A minibinder against peptidyl-prolyl cis-trans isomerase C

The starting design was a helical minibinder of 80 residues that lay against its target, peptidyl-prolyl cis-trans isomerase C, mainly through its third helix. Every structure and effect described here was computed by a prediction model rather than measured.

Target sequence: MANKVKASHILVDKHSQAEKIHDQVTKHNFSNLAKNFSTCPSRKKGGNLGEFGRGQMVKEFDKVVFAMEVGEISKPVKTKFGYHIIMRTK

Starting binder sequence: MSRREREDLRLAKETLRENRRLYEEVKREGLLSEEEERDYEEMLREMERLIRAKRGRRALAIDFDFMVLYNRALLRRASR

A model of the two together, with the target as the first chain:
């Protein structure tokens, strides 16, 4: 409900790039893909966003991440910032 | 430069100005760790660099991570 989650993400500008990343991403290579391709400074930490609660992210991101199972990796998620690949880690 | 690109650049400049104000607020209140302050300052520098290079869309992407740190600071304030 109003629980907190922990997640990592990879943000890219283009849908086609997000699709290519999604096609190859795993739990084991997520951090490296973030470091190599993400446009966000969190790429330096493998995409790690730390812990956050509901309503703290933009609506599209929030809706997806709070519906994910722990360990799940999302399909590309469109926000005003670009396309996110999200991995829920807790 | 396209209309979209000009709009992104204008928004990025406004966003940078606001992010600086918000940083000063949360820093003054002691709501960030030293690592988070360094991360925040690096984000402001990266936004400025991208704006100077006319890369407004890329600069706006930085704001996602900025929001993460700022919202964390707000949670700490609420917990006091």
């Amino acid at each position: 409900m109003a629980n907190k989650v922990k997640a990592s993400h990879i943000l890219v500008d283009k849908h086609s790039q997000a699709e290519k990343i999604h096609d190859q991403v795993t739990k084991h290579n997520f951090s490296n893909l973030a470091k190599n391709f993400s446009t966000c400074p969190s790429r330096k930490k493998g995409g790690n966003l730390g812990e956050f609660g509901r309503g703290q992210m933009v609506k599209e991101f929030d809706k997806v991440v709070f519906a994910m199972e722990v360990g799940e990796i999302s399909k590309p998620v469109k926000t005003k910032f670009g396309y996110h690949i999200i991995m829920r880690t807790k | 430069m396209s209309r979209r690109e000009r709009e992104d650049l204008r928004l990025a400049k406004e966003t940078l100005r606001e992010n600086r104000r918000l940083y000063e607020e949360v820093k003054r209140e002691g709501l960030l760790s030293e690592e988070e302050e360094r991360d925040y300052e690096e984000m402001l520098r990266e936004m400025e660099r991208l704006i100077r290079a006319k890369r407004g869309r890329r600069a706006l992407a930085i704001d996602f991570d900025f929001m993460v740190l700022y919202n964390r600071a707000l949670l700490r304030r609420a917990s006091r």

On the third helix, the binder's Phe64 sat among the target's His9, Cys40, Leu49, Met57, Phe61, Phe81 and His84. Binder residues Met67 and Val68 covered the neighboring target residues Val58 and Met57, while Asp65 hydrogen-bonded to the target's Ser42. Acidic side chains on the binder's second helix formed salt bridges with the target's Arg43, Lys44 and Lys45.

Round 1 introduced E46R/R72A, which was predicted to be tolerated. Glu46 on the binder's second helix gave up its salt bridge with the target's Arg43, and the arginine only grazed Pro41. On the third helix, alanine could not keep Arg72's hydrogen bond to the backbone of the target's Leu49. Neither polar link appeared essential, and the starting design remained the running best.

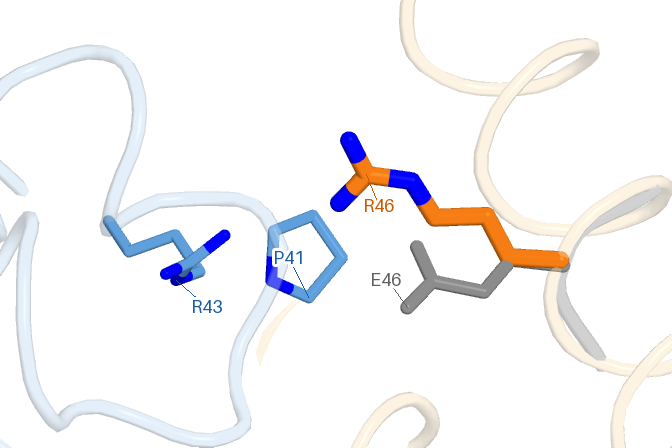
E46R beside the target's Pro41 and Arg43, with the old side chain in gray, the new one in orange and target residues in blue. Each close-up shows one of several predicted models, with close polar atoms joined by dashes; a bond that most other predictions lack is treated as absent in the text.

In round 2, D65E/R72Q brought no appreciable predicted change and was not kept. The longer Glu65 still lay against the target's Cys40, Pro41 and Ser42, retaining the hydrogen bond to the serine's backbone but not the one to its side chain. Gln72 only brushed the target's Leu49 and Glu51.

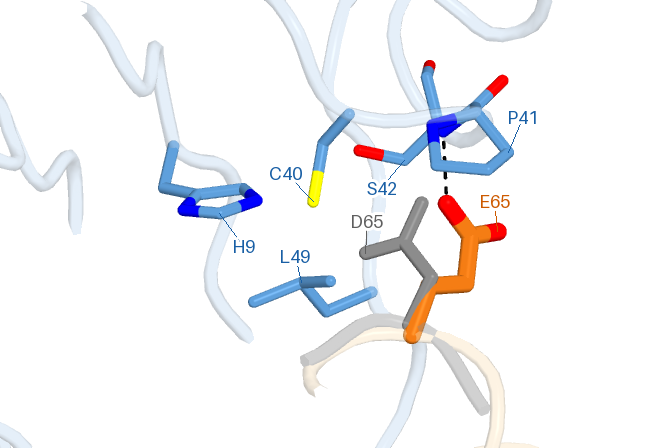
D65E with the target's His9, Cys40, Pro41, Ser42 and Leu49.

Round 3 tested L60I, on the third helix, and predicted binding stayed about the same. Leucine and its isomer isoleucine both made only glancing contact with the target's Phe81, so their difference in shape probably mattered little. The running best was unchanged.

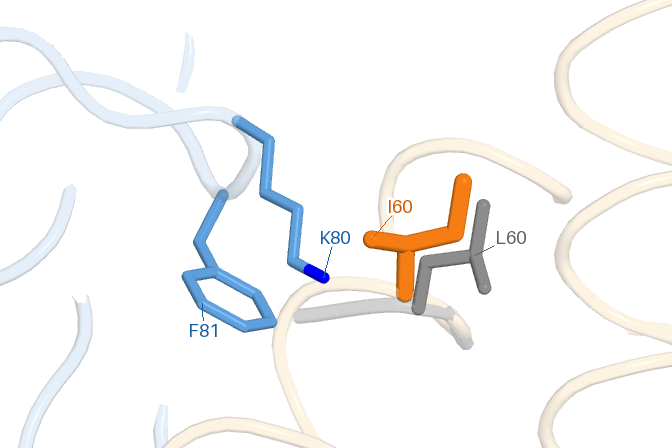
L60I near the target's Lys80 and Phe81.

The D63A/D65E variant of round 4 was predicted to bind better and became the running best. Like the aspartate before it, Ala63 rested on the target's Phe81, while Glu65 touched Pro41 without the hydrogen bonds to Ser42. The binder's Leu11 reached the target's Lys80 and its Arg58 paired with Asp13, but the second helix lost its salt bridges to Lys44 and Lys45. Removing a carboxylate from beside an aromatic ring may have eased the cost of shedding water there, although neither mutation was tested alone.

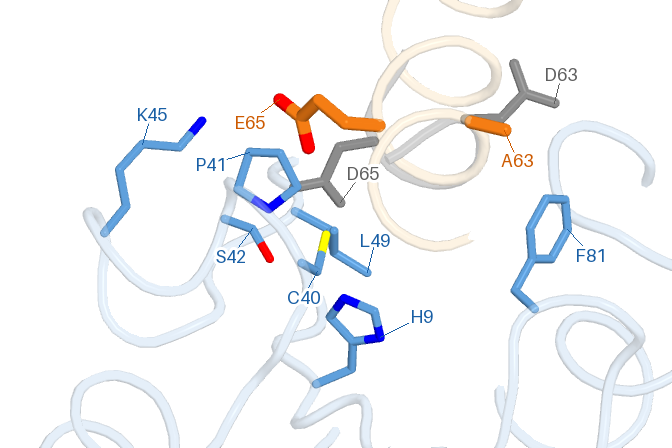
D63A/D65E with the target's Cys40, Pro41, Ser42 and Phe81.

For I62V/V68Q, in round 5, the result was a large predicted loss, and the pair was discarded. The binder's Ile62 had lain on the target's Pro41 and its Val68 on Met57, but the variant could not be placed reliably. Shortening one nonpolar side chain and making the other polar could each have weakened this packing.

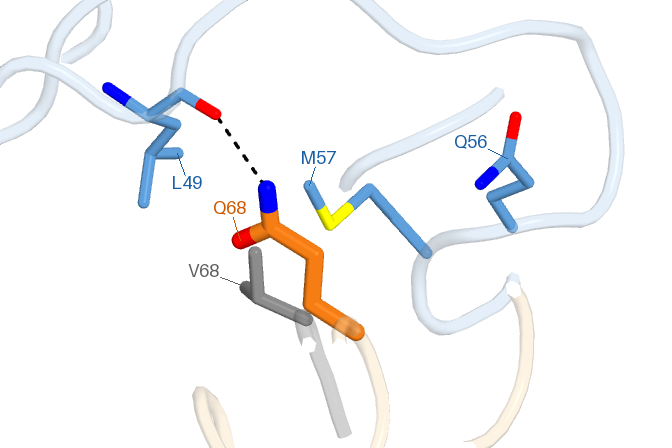
V68Q near the target's Leu49, Gln56 and Met57.

Round 6 combined L60I/E65T, which was predicted to bind worse and was dropped. Ile60 kept the contact with the target's Phe81 and Thr65 that with Pro41, but the binder's Leu11 and Ala61 left the target's Lys80 and Thr39. Since L60I alone had been neutral in the starting design, suspicion fell on threonine, which is uncharged and less suited to a helix than glutamate.

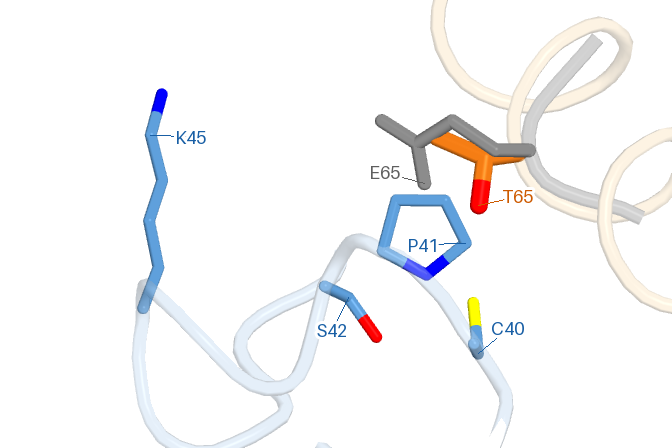
E65T with the target's Cys40, Pro41, Ser42 and Lys45.

In round 7, L11W/N71L was predicted to be severely damaging and was rejected. Leu11, on the binder's first helix, had touched the target's Lys80, and Asn71, on the third, had hydrogen-bonded to the backbone of Gln56. Leucine cannot supply that side-chain bond, and tryptophan may have been too bulky. With no dependable model of the complex, both explanations remained conjecture.

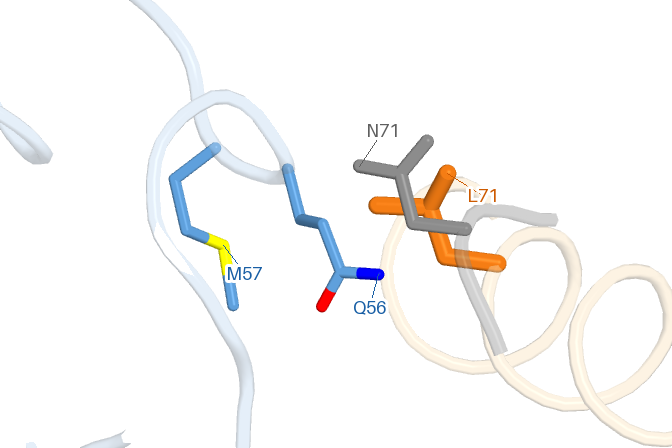
N71L beside the target's Gln56 and Met57.

Round 8 brought R4E/L75A and a predicted gain, making this variant the running best. Position 4, on the first helix, had no consistent contact with the target as either residue. Near the end of the third helix, Leu75 had rested on the target's Gln56, which alanine scarcely reached. A glutamate near the start of a helix can stabilize it, and a leucine may gain little from a polar partner, but the contacts did not explain the result.

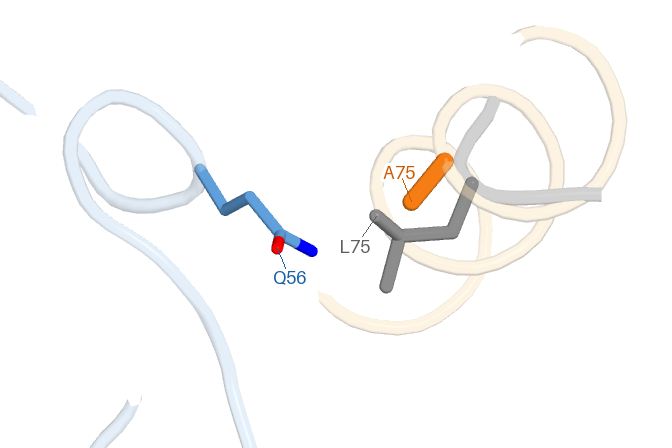
L75A beside the target's Gln56.

L22Q, in round 9, was predicted to be advantageous and was carried forward into the running best. Neither leucine nor glutamine at this first-helix position made lasting contact with the target. The benefit was presumably indirect, perhaps because a polar side chain suited that part of the binder's own fold.

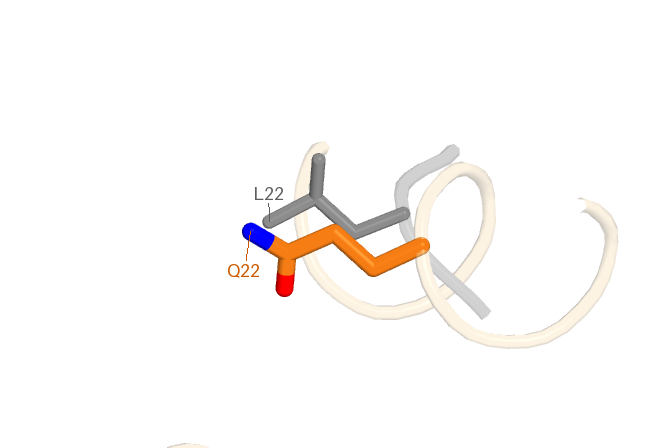
L22Q, with no target residue close enough to be drawn.

Round 10 tried M43D, which gave a predicted loss and was set aside. Met43, on the binder's second helix, no longer had a steady partner in the running best, whereas the aspartate lay against the target's Pro41. Salt bridges to the target's Lys44 and Lys45 returned, while the binder's Leu11 and Leu60 lost touch with Lys80 and Phe81. The binder may have shifted toward the basic patch, trading nonpolar packing for exposed ion pairs that water competes with.

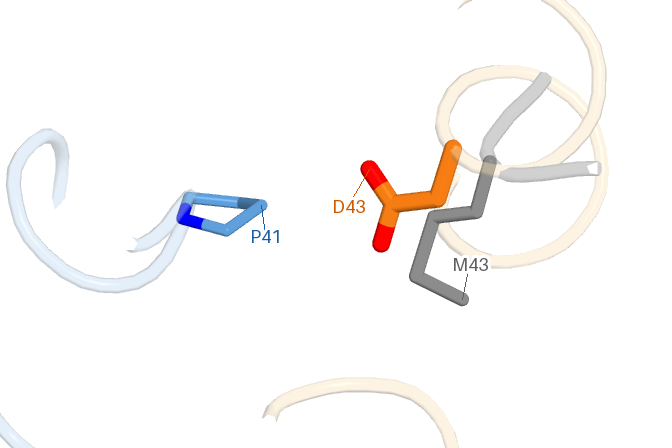
M43D next to the target's Pro41.

Round 11 returned to L60I, which was predicted to be neutral and left the running best in place. Isoleucine sat on the target's Phe81 as leucine had. The binder's Arg57 gained a hydrogen bond to the backbone of the target's Lys80 while its Leu11 lost contact with that lysine, suggesting that the Leu11 contact was replaceable.

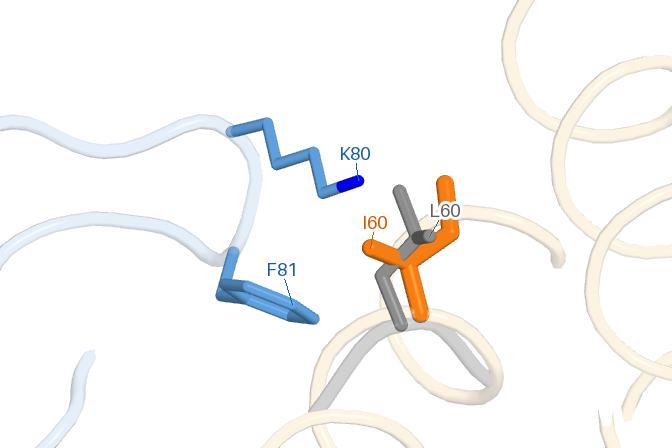
L60I with the target's Lys80 and Phe81.

With R57G/L60F in round 12, the binder was predicted to bind far worse, and neither mutation was kept. Arg57, on the third helix, had lain against the target's Asp13 and Gly82, albeit near the like-charged Lys78. Glycine lost those contacts and may also have loosened the helix. Phe60 touched both Lys80 and Phe81 of the target, and Glu65 regained a hydrogen bond to the Ser42 backbone, but these additions evidently did not compensate.

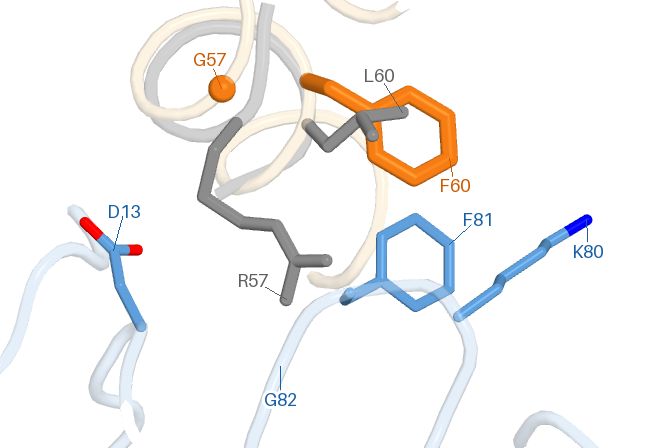
R57G/L60F with the target's Asp13, Lys80, Phe81 and Gly82.

Round 13 paired A61R/I62V, for a large predicted loss that left the running best as it was. The binder's Ala61 and Ile62 had fitted against the target's Thr39 and Pro41, and the variant found no reliable binding position. Arginine may have been too large for the alanine's space. However, I62V had also been present in round 5, so the smaller valine could have contributed both times.

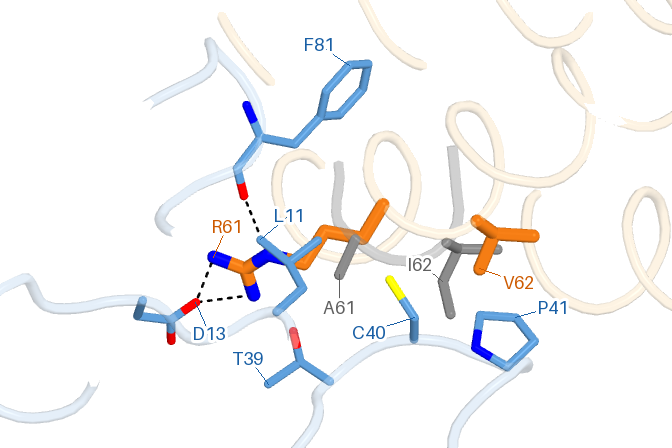
A61R/I62V with the target's Asp13, Thr39, Cys40, Pro41 and Phe81.

The mutations of round 14, L11V/V68E, were predicted to be strongly damaging and were discarded. The binder's Leu11 had met the target's Lys80 and its Val68 had covered Met57, but the new arrangement was too uncertain to read. Burying a charge against methionine would be costly, which fitted the result with glutamine in round 5, although position 68 was never changed alone.

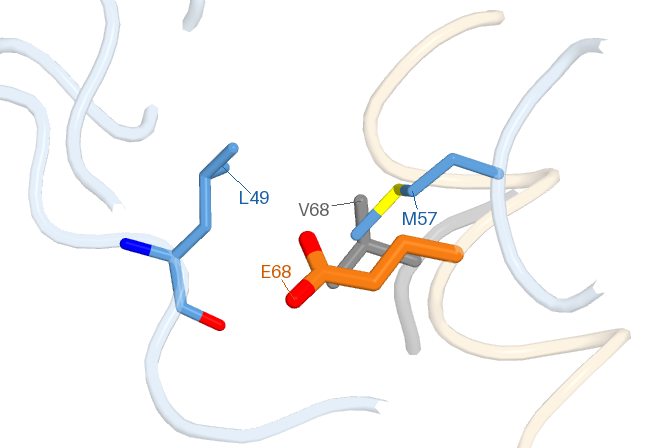
V68E near the target's Leu49 and Met57.

In round 15, I62W/E65S was predicted to bind much worse and was not adopted. Both binder positions touched the target's Pro41 before and after, so the contacts offered little explanation. Tryptophan may have fitted less snugly than isoleucine, and serine, like threonine earlier, removed a charge and favored the helix less.

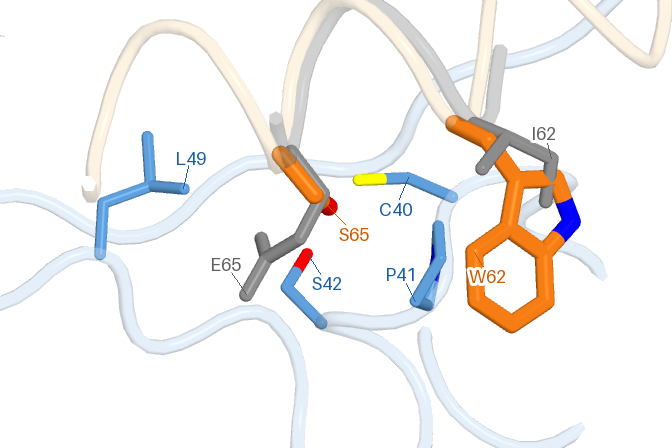
I62W/E65S with the target's Cys40, Pro41, Ser42 and Leu49.

A53G, in round 16, was predicted to be tolerated and did not displace the running best. Neither residue held a contact with the target. Glycine often destabilizes a helix, but this site late in the second helix apparently accepted it.

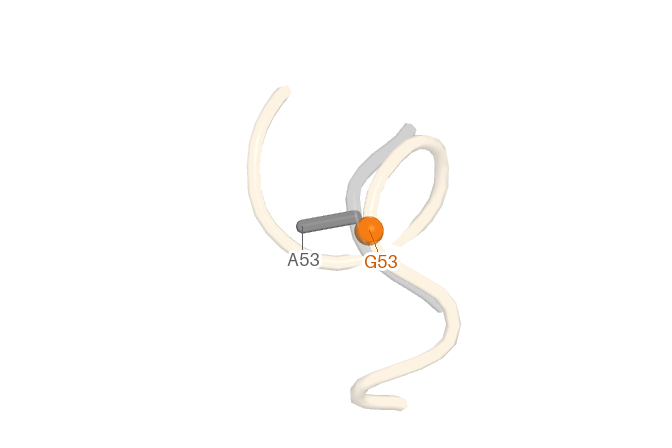
A53G, with no target residue near enough to be shown.

Round 17 reversed two charges with R58E/E65R, producing a large predicted loss, and the variant was rejected. The binder's Arg58 had rested on the target's Thr39 and its Glu65 on Pro41, but no trustworthy placement emerged afterward. Glutamate at 58 might have been repelled by the target's Asp13, and arginine at 65 by the basic stretch from Arg43 to Lys45.

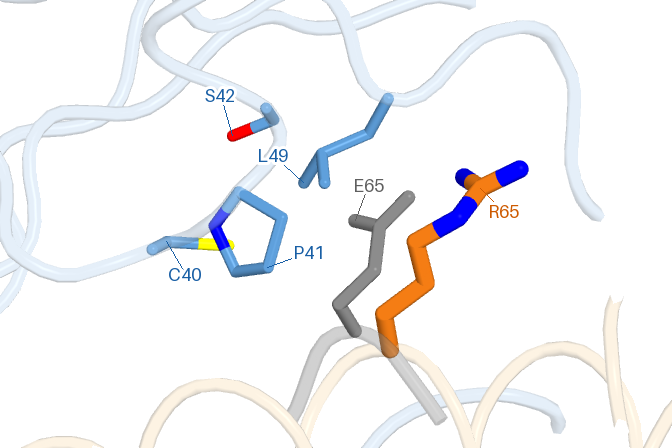
E65R near the target's Cys40, Pro41, Ser42 and Leu49.

In round 18, R58S/M67K was predicted to bind far worse and was not kept. The binder's Ser58 no longer held the target's Thr39. Met67 had spanned the target's Met57, Val58 and Phe81, whereas lysine reached only Val58, probably because its charged tip suited that nonpolar surface poorly. A new hydrogen bond from Glu65 to the target's His9 did not rescue the pair.

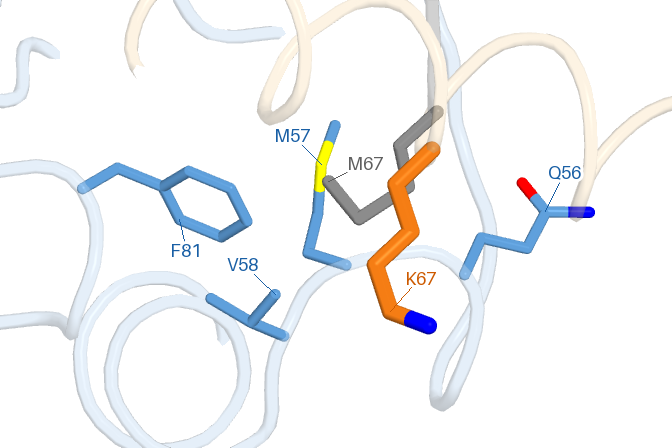
M67K with the target's Gln56, Met57, Val58 and Phe81.

The best design overall was that of round 9, carrying R4E/L22Q/D63A/D65E/L75A. It was predicted to bind far better than the start, with a confidently modelled interface.

Final binder sequence: MSREEREDLRLAKETLRENRRQYEEVKREGLLSEEEERDYEEMLREMERLIRAKRGRRALAIAFEFMVLYNRALARRASR

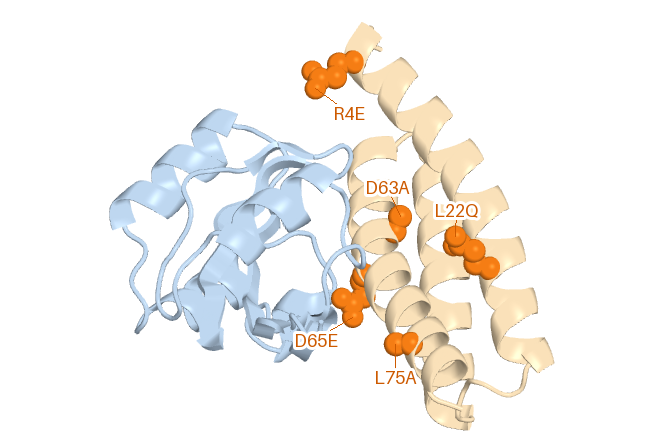
The final complex, with the target in pale blue, the binder in pale orange and side chains that differ from the start as orange spheres.

The predictions favored a binder whose third helix carried the interface. At its center, Phe64, which was never mutated, sat among the target's His9, Leu49, Phe61, Phe81 and His84. Around it they favored nonpolar side chains of matching size: leucine or isoleucine at 60 against Phe81, alanine at 61 against Thr39, isoleucine at 62 against Pro41, methionine at 67 across Met57, Val58 and Phe81, and valine at 68 against Met57. At the edges, the preferred design had arginines at 57 and 58, alanine at 63, an acidic residue at 65 and Asn71 bonded to the backbone of the target's Gln56. Its Arg72 bonded to the target's Leu49 backbone but had appeared dispensable in the starting design.

The predictions argued against polar or charged residues at binder positions 67 and 68, added bulk at 60 to 62, and removal of the arginines at 57 and 58 or the acid at 65, though these lessons rested on paired mutations. Salt bridges from the second helix to the target's basic patch seemed a poor substitute for nonpolar packing, and the predicted gain from L22Q suggested that positions away from the interface also deserved attention.